Student: The target is a CHC2 zinc finger domain-containing protein from Mucilaginibacter.

Target sequence: MTILAGVITANFYMSVTSSNLVNLAAKYMILKESRRSLRGQCPFHEDAGESLMISPDKNIFKCFGCGKEGGPAEFKFAIEQLNKA

Starting antibody Fv, numbered sequentially along each chain: VH: QVQLTESGPGLVAPSQSLSITCTVSGFSLKDDLIHWVRQPPGKGLEWLVVIFIFGRTNYNSALKSRLSISKDNSKSQVFLKMNSLQTDDTAMYYCARGPAMDYWGQGTTLTVSS VL: DIELTQSPATLSVTPGDSVSLSCRASQSVFTFLHWYQQKSHESPRLLIKYASQLESGIPSRFSGSGSGTDFTLSINSVETEDFGMYFCQQSGYSSFTFGGGTKLEIK

Predicted starting complex, target first:
């Protein structure tokens, strides 16, 4: 039981520290722990709240405000579309 | 070679304003965020403000009413303004890159004295 | 407001000793905790990012551990060049708060 719980906890921490998406997103937004996910103010729209979530263990994001979602490639694509200035 | 260089007035009288500039090279302000951090003589580090790549900002809540930050990506410059200076604003002022502050400037000293 | 409390304030050691520096957060910052070294008259230098990731170019005698509220910077076999100030800093909230620092000095 203790061994299993330790494995689950270690797996989540490893997924956050090695996540391409988390490292990328941290350059654009503050990420806060919220249960087993990270949450923050979406960089892709005028977000009055903390509508963007990242699942580090799945390496995916979803904004419940603007609907953008995907992995690191989709995040980078959304950044590039927004940064066309 | 990533570099950050702070420049400022050096000596300022109380009640005046500070304007300091961080000039960056070896990377683009379109690719990373910038912090301002200060250190009073013989004391610790105090985070002041961040400007994110797309221009969103977060300020130290105790200093928010006196601080503003802006940048000009085409000039590779980040600007810090602080109003209503007092003697306890005397410090070394640094700019630093990235969420984990992997590069720092050499700092510029501000002395607030009458 | 997230407070980071570093202990001890001063740590006196002999070169060759192994040491641990503590940083405690008033609320969970998850793994968003970074460690810096600052030598006299120098700018801070990043040592460890995201609790445990060693920055490129930093000697392997430095390591970081912890998550949530309790974090540790370890130096295995302190060298004379390691004396100076050590700061922790969090990036898990709307601010980027620093701890008060630990001075590592020669005994």

Tutor: Every structure and effect here is computed, and none rests on a binding measurement.

Student: What does heavy-chain p.Phe54Leu do in CDR-H2?

Tutor: Predicted affinity rises sharply, and this becomes the parent sequence. Phenylalanine lies against target Tyr28, Ile79 and Leu82, whereas leucine keeps only Tyr28. However, neighboring heavy-chain Ile53 gains a backbone hydrogen bond with target Lys27, so the smaller side chain may let the loop settle closer.

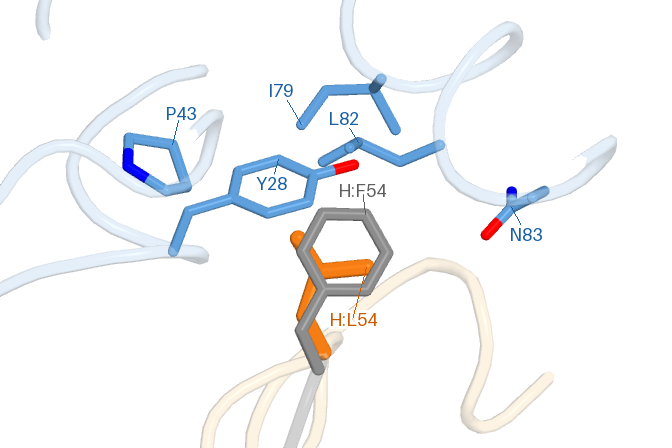
Heavy-chain p.Phe54Leu near target Tyr28, Ile79 and Leu82, with the old side chain gray, the new one orange and target residues blue. Dashes in these pictures mark polar contacts in a single prediction; the discussion ignores those that don't recur across predictions.

Student: And heavy-chain p.Leu54Asn with light-chain p.Phe30Gly and p.Thr31Ser?

Tutor: Predicted affinity hardly moves, so the parent sequence stays. Asparagine still meets target Tyr28. In CDR-L1, glycine gives up the ring's packing on target Phe12, Val16 and Glu33, and serine only grazes Tyr13. A new hydrogen bond from light-chain Ser28 to target Glu33 may compensate.

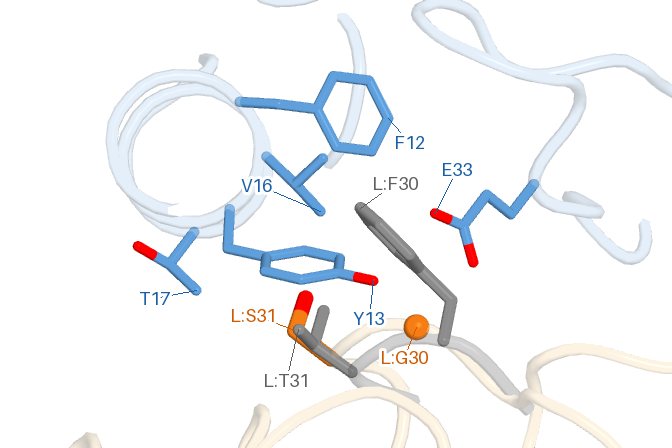
Light-chain p.Phe30Gly and p.Thr31Ser near target Phe12, Tyr13, Val16 and Glu33.

Student: How about heavy-chain p.Phe52Leu with light-chain p.Phe32Leu?

Tutor: The pair is predicted to be harmless, but is not kept. Heavy-chain Leu52 covers target Tyr28, Met29 and Ile30, as phenylalanine does. The antibody shifts, and light-chain residue 32 trades target Leu31 and Leu38 for Val22, another hydrophobic partner.

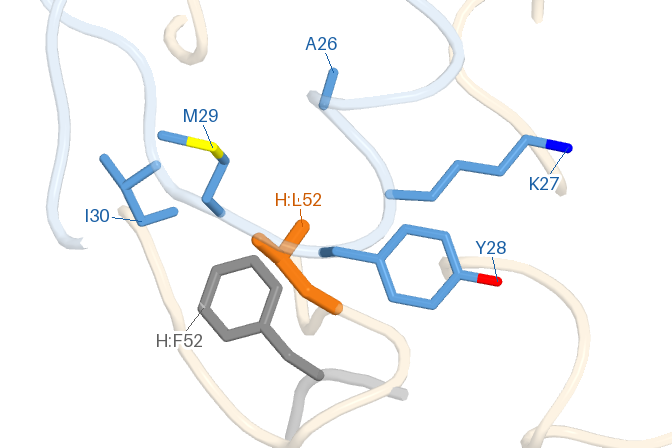
Heavy-chain p.Phe52Leu beside target Tyr28, Met29 and Ile30.

Student: What happens with heavy-chain p.Leu33Ala plus light-chain p.Ala51Val and p.Ser95Asp?

Tutor: They are computed to be strongly unfavorable, leaving no reliable binding mode. In the parent sequence, heavy-chain Leu33 rests on target Lys27, light-chain Ala51 has no stable contact, and light-chain Ser95 skims target Ile30. Lost packing or a charge near that isoleucine could matter, but this step cannot separate the causes.

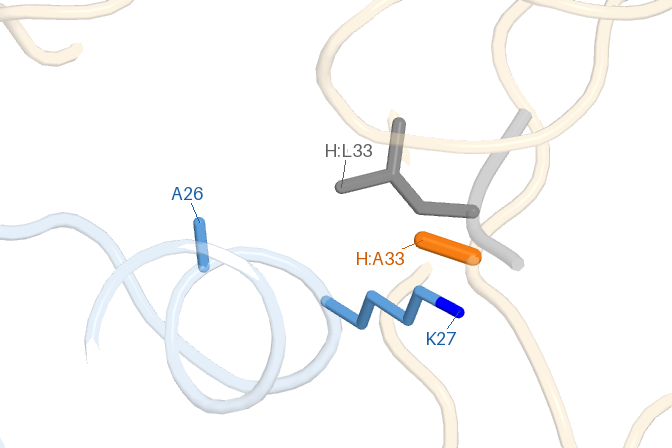
Heavy-chain p.Leu33Ala near target Ala26 and Lys27.

Student: And heavy-chain p.Phe52Leu alone?

Tutor: Predicted affinity falls steeply. Leucine holds target Met29 but loses Tyr28 and Ile30, although heavy-chain Asn58 now leans on Ile30. The earlier tolerance therefore depends on light-chain p.Phe32Leu, perhaps through the shifted orientation.

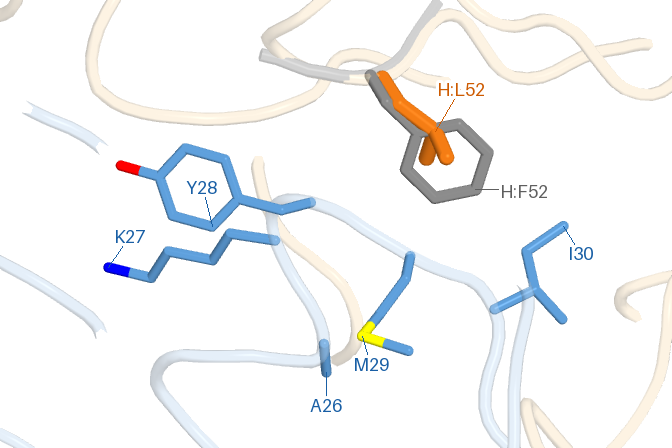
Heavy-chain p.Phe52Leu near target Tyr28, Met29 and Ile30.

Student: What about heavy-chain p.Phe52Tyr with light-chain p.Tyr50Val and p.Tyr93Ile?

Tutor: This step is predicted to be harmful. Heavy-chain Tyr52 keeps the ring's contacts and adds target Lys27, but the backbone bond between heavy-chain Ile53 and that lysine disappears, a possible cause. Light-chain Val50 settles on target Thr17, and light-chain Ile93, like the tyrosine it replaces, only brushes target Ile30.

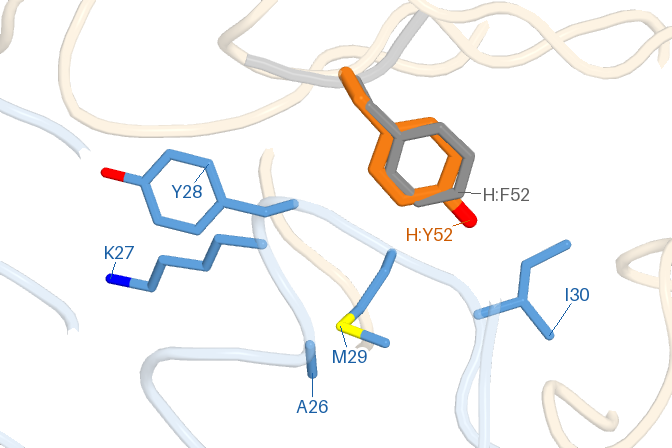
Heavy-chain p.Phe52Tyr beside target Lys27, Tyr28, Met29 and Ile30.

Student: How do heavy-chain p.Leu54Arg and p.Arg56Ile fare?

Tutor: Predicted affinity falls a long way, and no dependable complex emerges. Heavy-chain Arg56 hydrogen-bonds to the backbone of target Gln41 and Cys42, which an isoleucine side chain cannot do. The other mutation puts a long, charged residue where leucine meets target Tyr28. Either could be responsible.

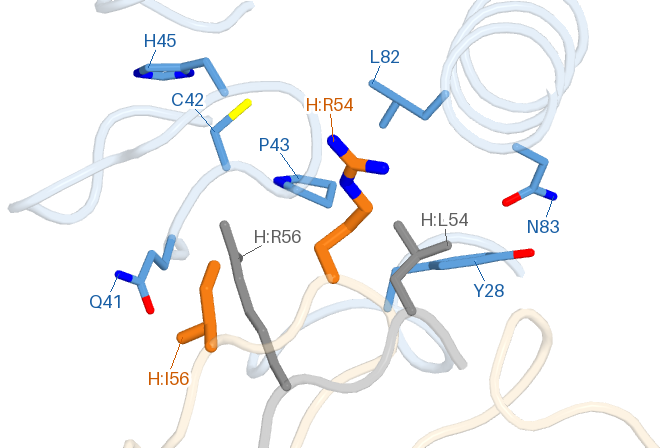
Heavy-chain p.Leu54Arg and p.Arg56Ile near target Tyr28, Gln41 and Cys42.

Student: And heavy-chain p.Phe52Ile with light-chain p.Tyr50His and p.Ser94Trp?

Tutor: The combination is computed to be very unfavorable, with the antibody's placement left uncertain. Isoleucine branches near the backbone and may fit target Tyr28, Met29 and Ile30 poorly. Both light-chain positions have only glancing contacts beforehand, though tryptophan could crowd target Ile30.

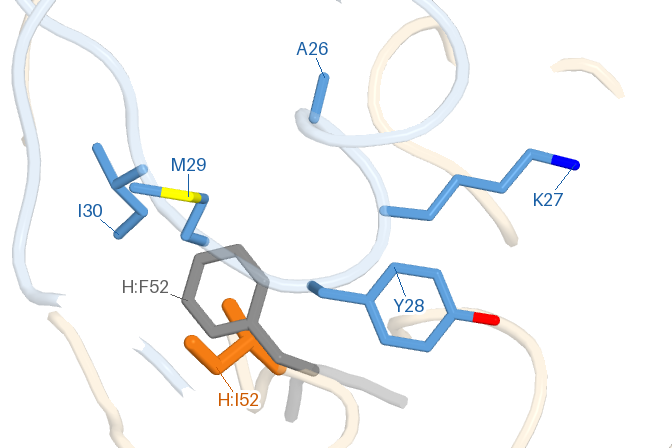
Heavy-chain p.Phe52Ile near target Tyr28, Met29 and Ile30.

Student: What does heavy-chain p.Asn58Ser do?

Tutor: Predicted affinity falls. Asparagine just reaches target Ile30, while the shorter serine makes no lasting contact. So faint a contact does not fully explain the drop.

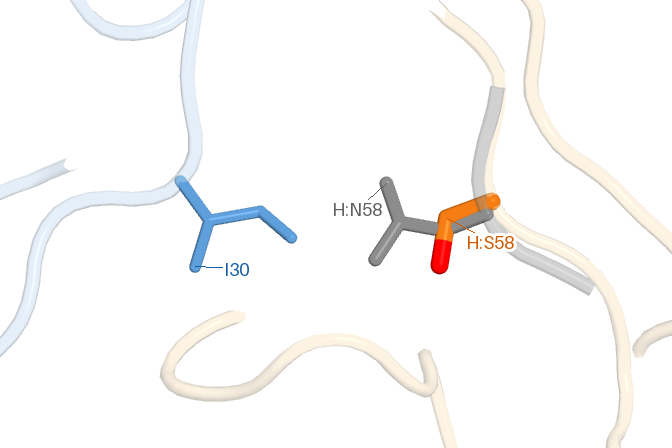
Heavy-chain p.Asn58Ser near target Ile30.

Student: And heavy-chain p.Phe52Ser?

Tutor: It is predicted to be severely harmful, yielding no trustworthy arrangement. A small polar side chain presumably cannot replace the ring's hydrophobic cover over target Tyr28, Met29 and Ile30.

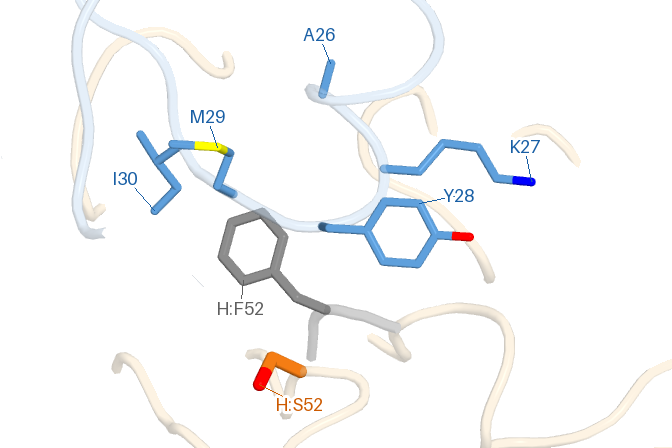
Heavy-chain p.Phe52Ser near target Tyr28, Met29 and Ile30.

Student: What if heavy-chain p.Phe52Leu and p.Asn58Ser join light-chain p.Phe32Leu?

Tutor: Predicted affinity rises, and all three enter the parent sequence. Heavy-chain Leu52 retains target Tyr28, Met29 and Ile30, and heavy-chain Ser58 now sits against Ile30. Light-chain Leu32 keeps target Leu38 but loses Leu31, light-chain Phe30 leaves target Phe12 for Arg36 and Pro56, and light-chain Tyr50 hydrogen-bonds to target Asn23. The two leucines without serine are neutral, so serine helps in this setting despite hurting alone, perhaps by allowing a closer fit.

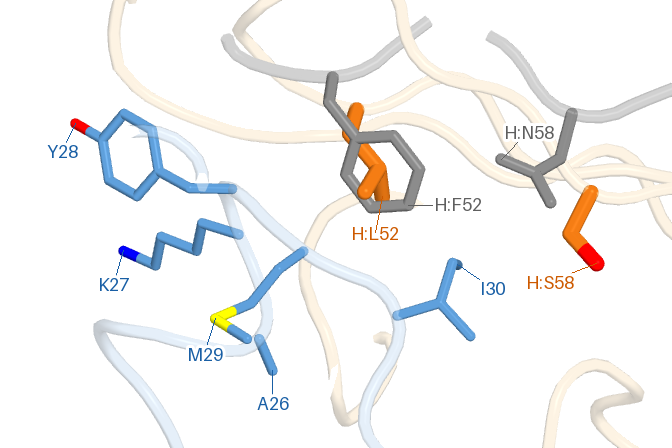
Heavy-chain p.Phe52Leu and p.Asn58Ser beside target Tyr28, Met29 and Ile30.

Student: How about heavy-chain p.Arg56Phe and p.Pro99Tyr?

Tutor: These are computed to be highly unfavorable, and no convincing complex forms. Phenylalanine cannot supply arginine's hydrogen bonds to target Gln41 and Cys42. In CDR-H3, tyrosine may be too bulky where proline nestles against the target helix at Ala26 and Lys27. Their separate effects are unknown.

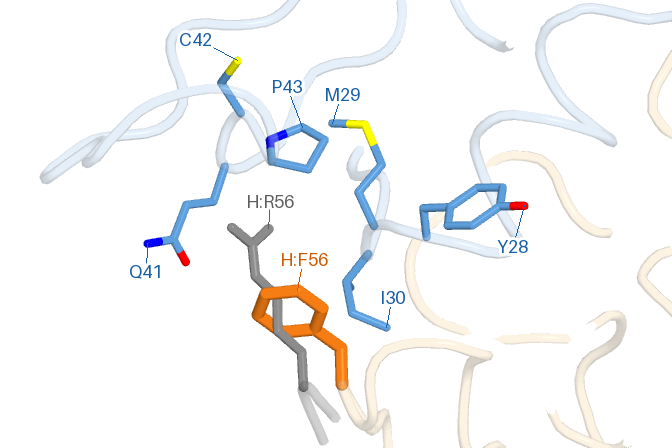
Heavy-chain p.Arg56Phe near target Gln41, Cys42 and Pro43.

Student: And heavy-chain p.Leu33Gly and p.Ile53Val with light-chain p.Tyr93Gly?

Tutor: They are predicted to be harmless, with no clear gain, so the parent sequence stands. Heavy-chain Gly33 loses target Lys27, but heavy-chain Val53 preserves the backbone bond to it and the packing on Lys27 and Tyr28. Light-chain Gly93 gives up only faint contacts, and light-chain Ser94 gains a hydrogen bond to target Lys32. Heavy-chain Leu33 thus appears dispensable here.

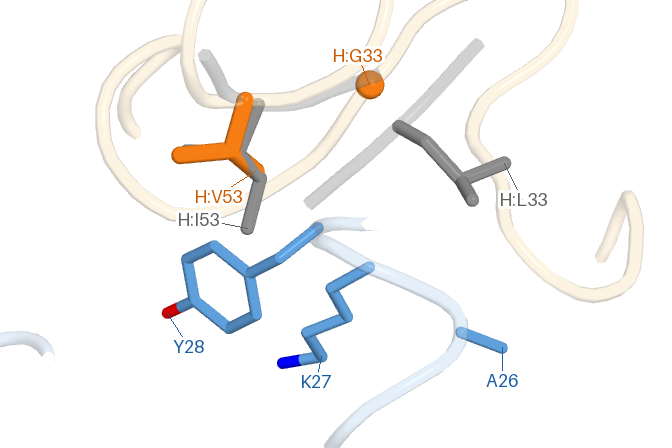
Heavy-chain p.Ile53Val and p.Leu33Gly near target Lys27 and Tyr28.

Student: What comes of light-chain p.Phe30Leu and p.Gln53Glu?

Tutor: The pair is computed to be favorable and is carried forward. Where phenylalanine touches target Arg36 and Pro56, leucine lies along Glu33, Arg36, Ser37 and Leu38. Glutamate merely grazes target Asn20, where glutamine has no persistent contact. Light-chain Tyr93 gains a backbone bond with target Leu31, light-chain Leu32 reaches target Val22, and heavy-chain Pro99 reaches target Asn23. This suggests snugger seating, though neither mutation can be credited alone.

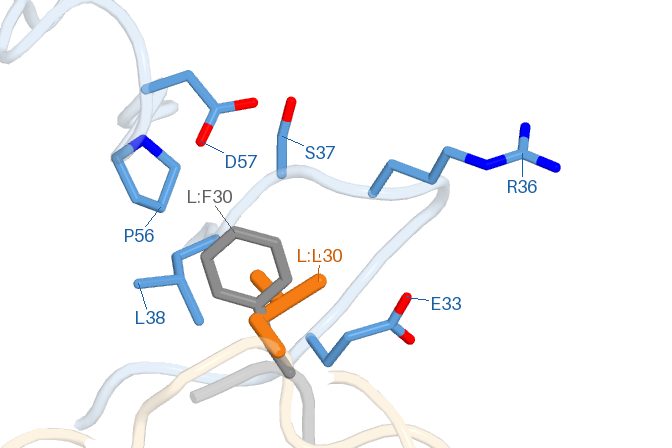
Light-chain p.Phe30Leu among target Glu33, Arg36, Ser37, Leu38 and Pro56.

Student: And light-chain p.Ser91Phe with p.Tyr93Gly, both in CDR-L3?

Tutor: Predicted affinity is essentially unchanged, and neither is kept. Serine only skirts target Leu31, whereas phenylalanine presses on Ala26. Glycine loses tyrosine's backbone bond with target Leu31 and its hydrogen bond and packing with Glu33. Gain and loss may cancel.

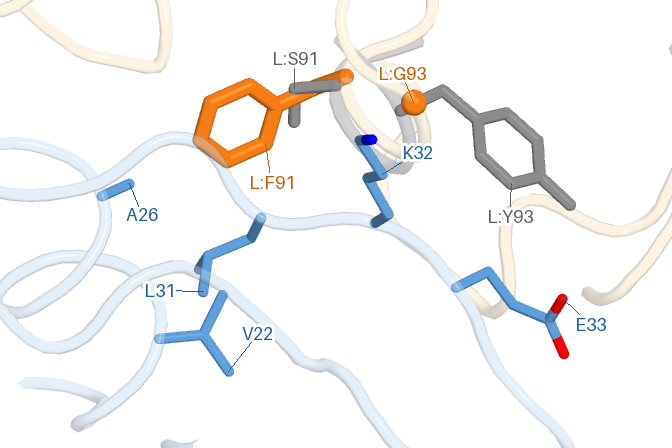
Light-chain p.Ser91Phe and p.Tyr93Gly near target Ala26, Leu31 and Glu33.

Student: Which design is best overall?

Tutor: The one with heavy-chain p.Phe52Leu, p.Phe54Leu and p.Asn58Ser and light-chain p.Phe30Leu, p.Phe32Leu and p.Gln53Glu. Its predicted affinity is far above the start's, and its interface is modelled with confidence.

Final sequence: VH: QVQLTESGPGLVAPSQSLSITCTVSGFSLKDDLIHWVRQPPGKGLEWLVVILILGRTSYNSALKSRLSISKDNSKSQVFLKMNSLQTDDTAMYYCARGPAMDYWGQGTTLTVSS VL: DIELTQSPATLSVTPGDSVSLSCRASQSVLTLLHWYQQKSHESPRLLIKYASELESGIPSRFSGSGSGTDFTLSINSVETEDFGMYFCQQSGYSSFTFGGGTKLEIK

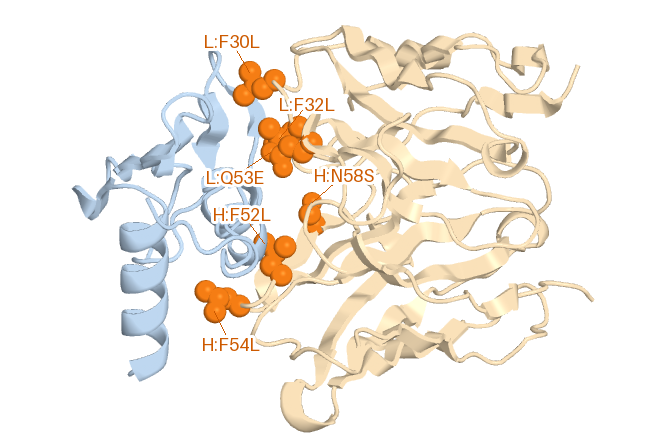
The whole final complex, with the target pale blue, the binder pale orange and side chains differing from the start as orange spheres.

Student: What does this target want from a binder?

Tutor: The predictions favor hydrophobic cover over target Lys27 through Ile30, supplied by heavy-chain Leu52, Ile53 and Leu54, with heavy-chain Ser58 and light-chain Phe96 also against target Ile30. Target Lys27 takes a backbone bond from heavy-chain Ile53 and a salt bridge from heavy-chain Asp32. Heavy-chain Arg56 donates hydrogen bonds to the backbone of target Gln41 and Cys42, and compact heavy-chain Pro99 fits against the helix.

In the light chain, they favor leucines at 30 and 32 around target Leu38, Tyr50 bonding to target Asn23, and the backbone of Gly92 and Tyr93 pairing with target Glu33 and Leu31.

They disfavor serine at heavy-chain 52, a return to phenylalanine at heavy-chain 54 and, less certainly, replacing heavy-chain Arg56, which is only changed alongside other mutations. Heavy-chain Leu52 and Ser58 are each predicted to be harmful alone, so they are best introduced together with light-chain Leu32.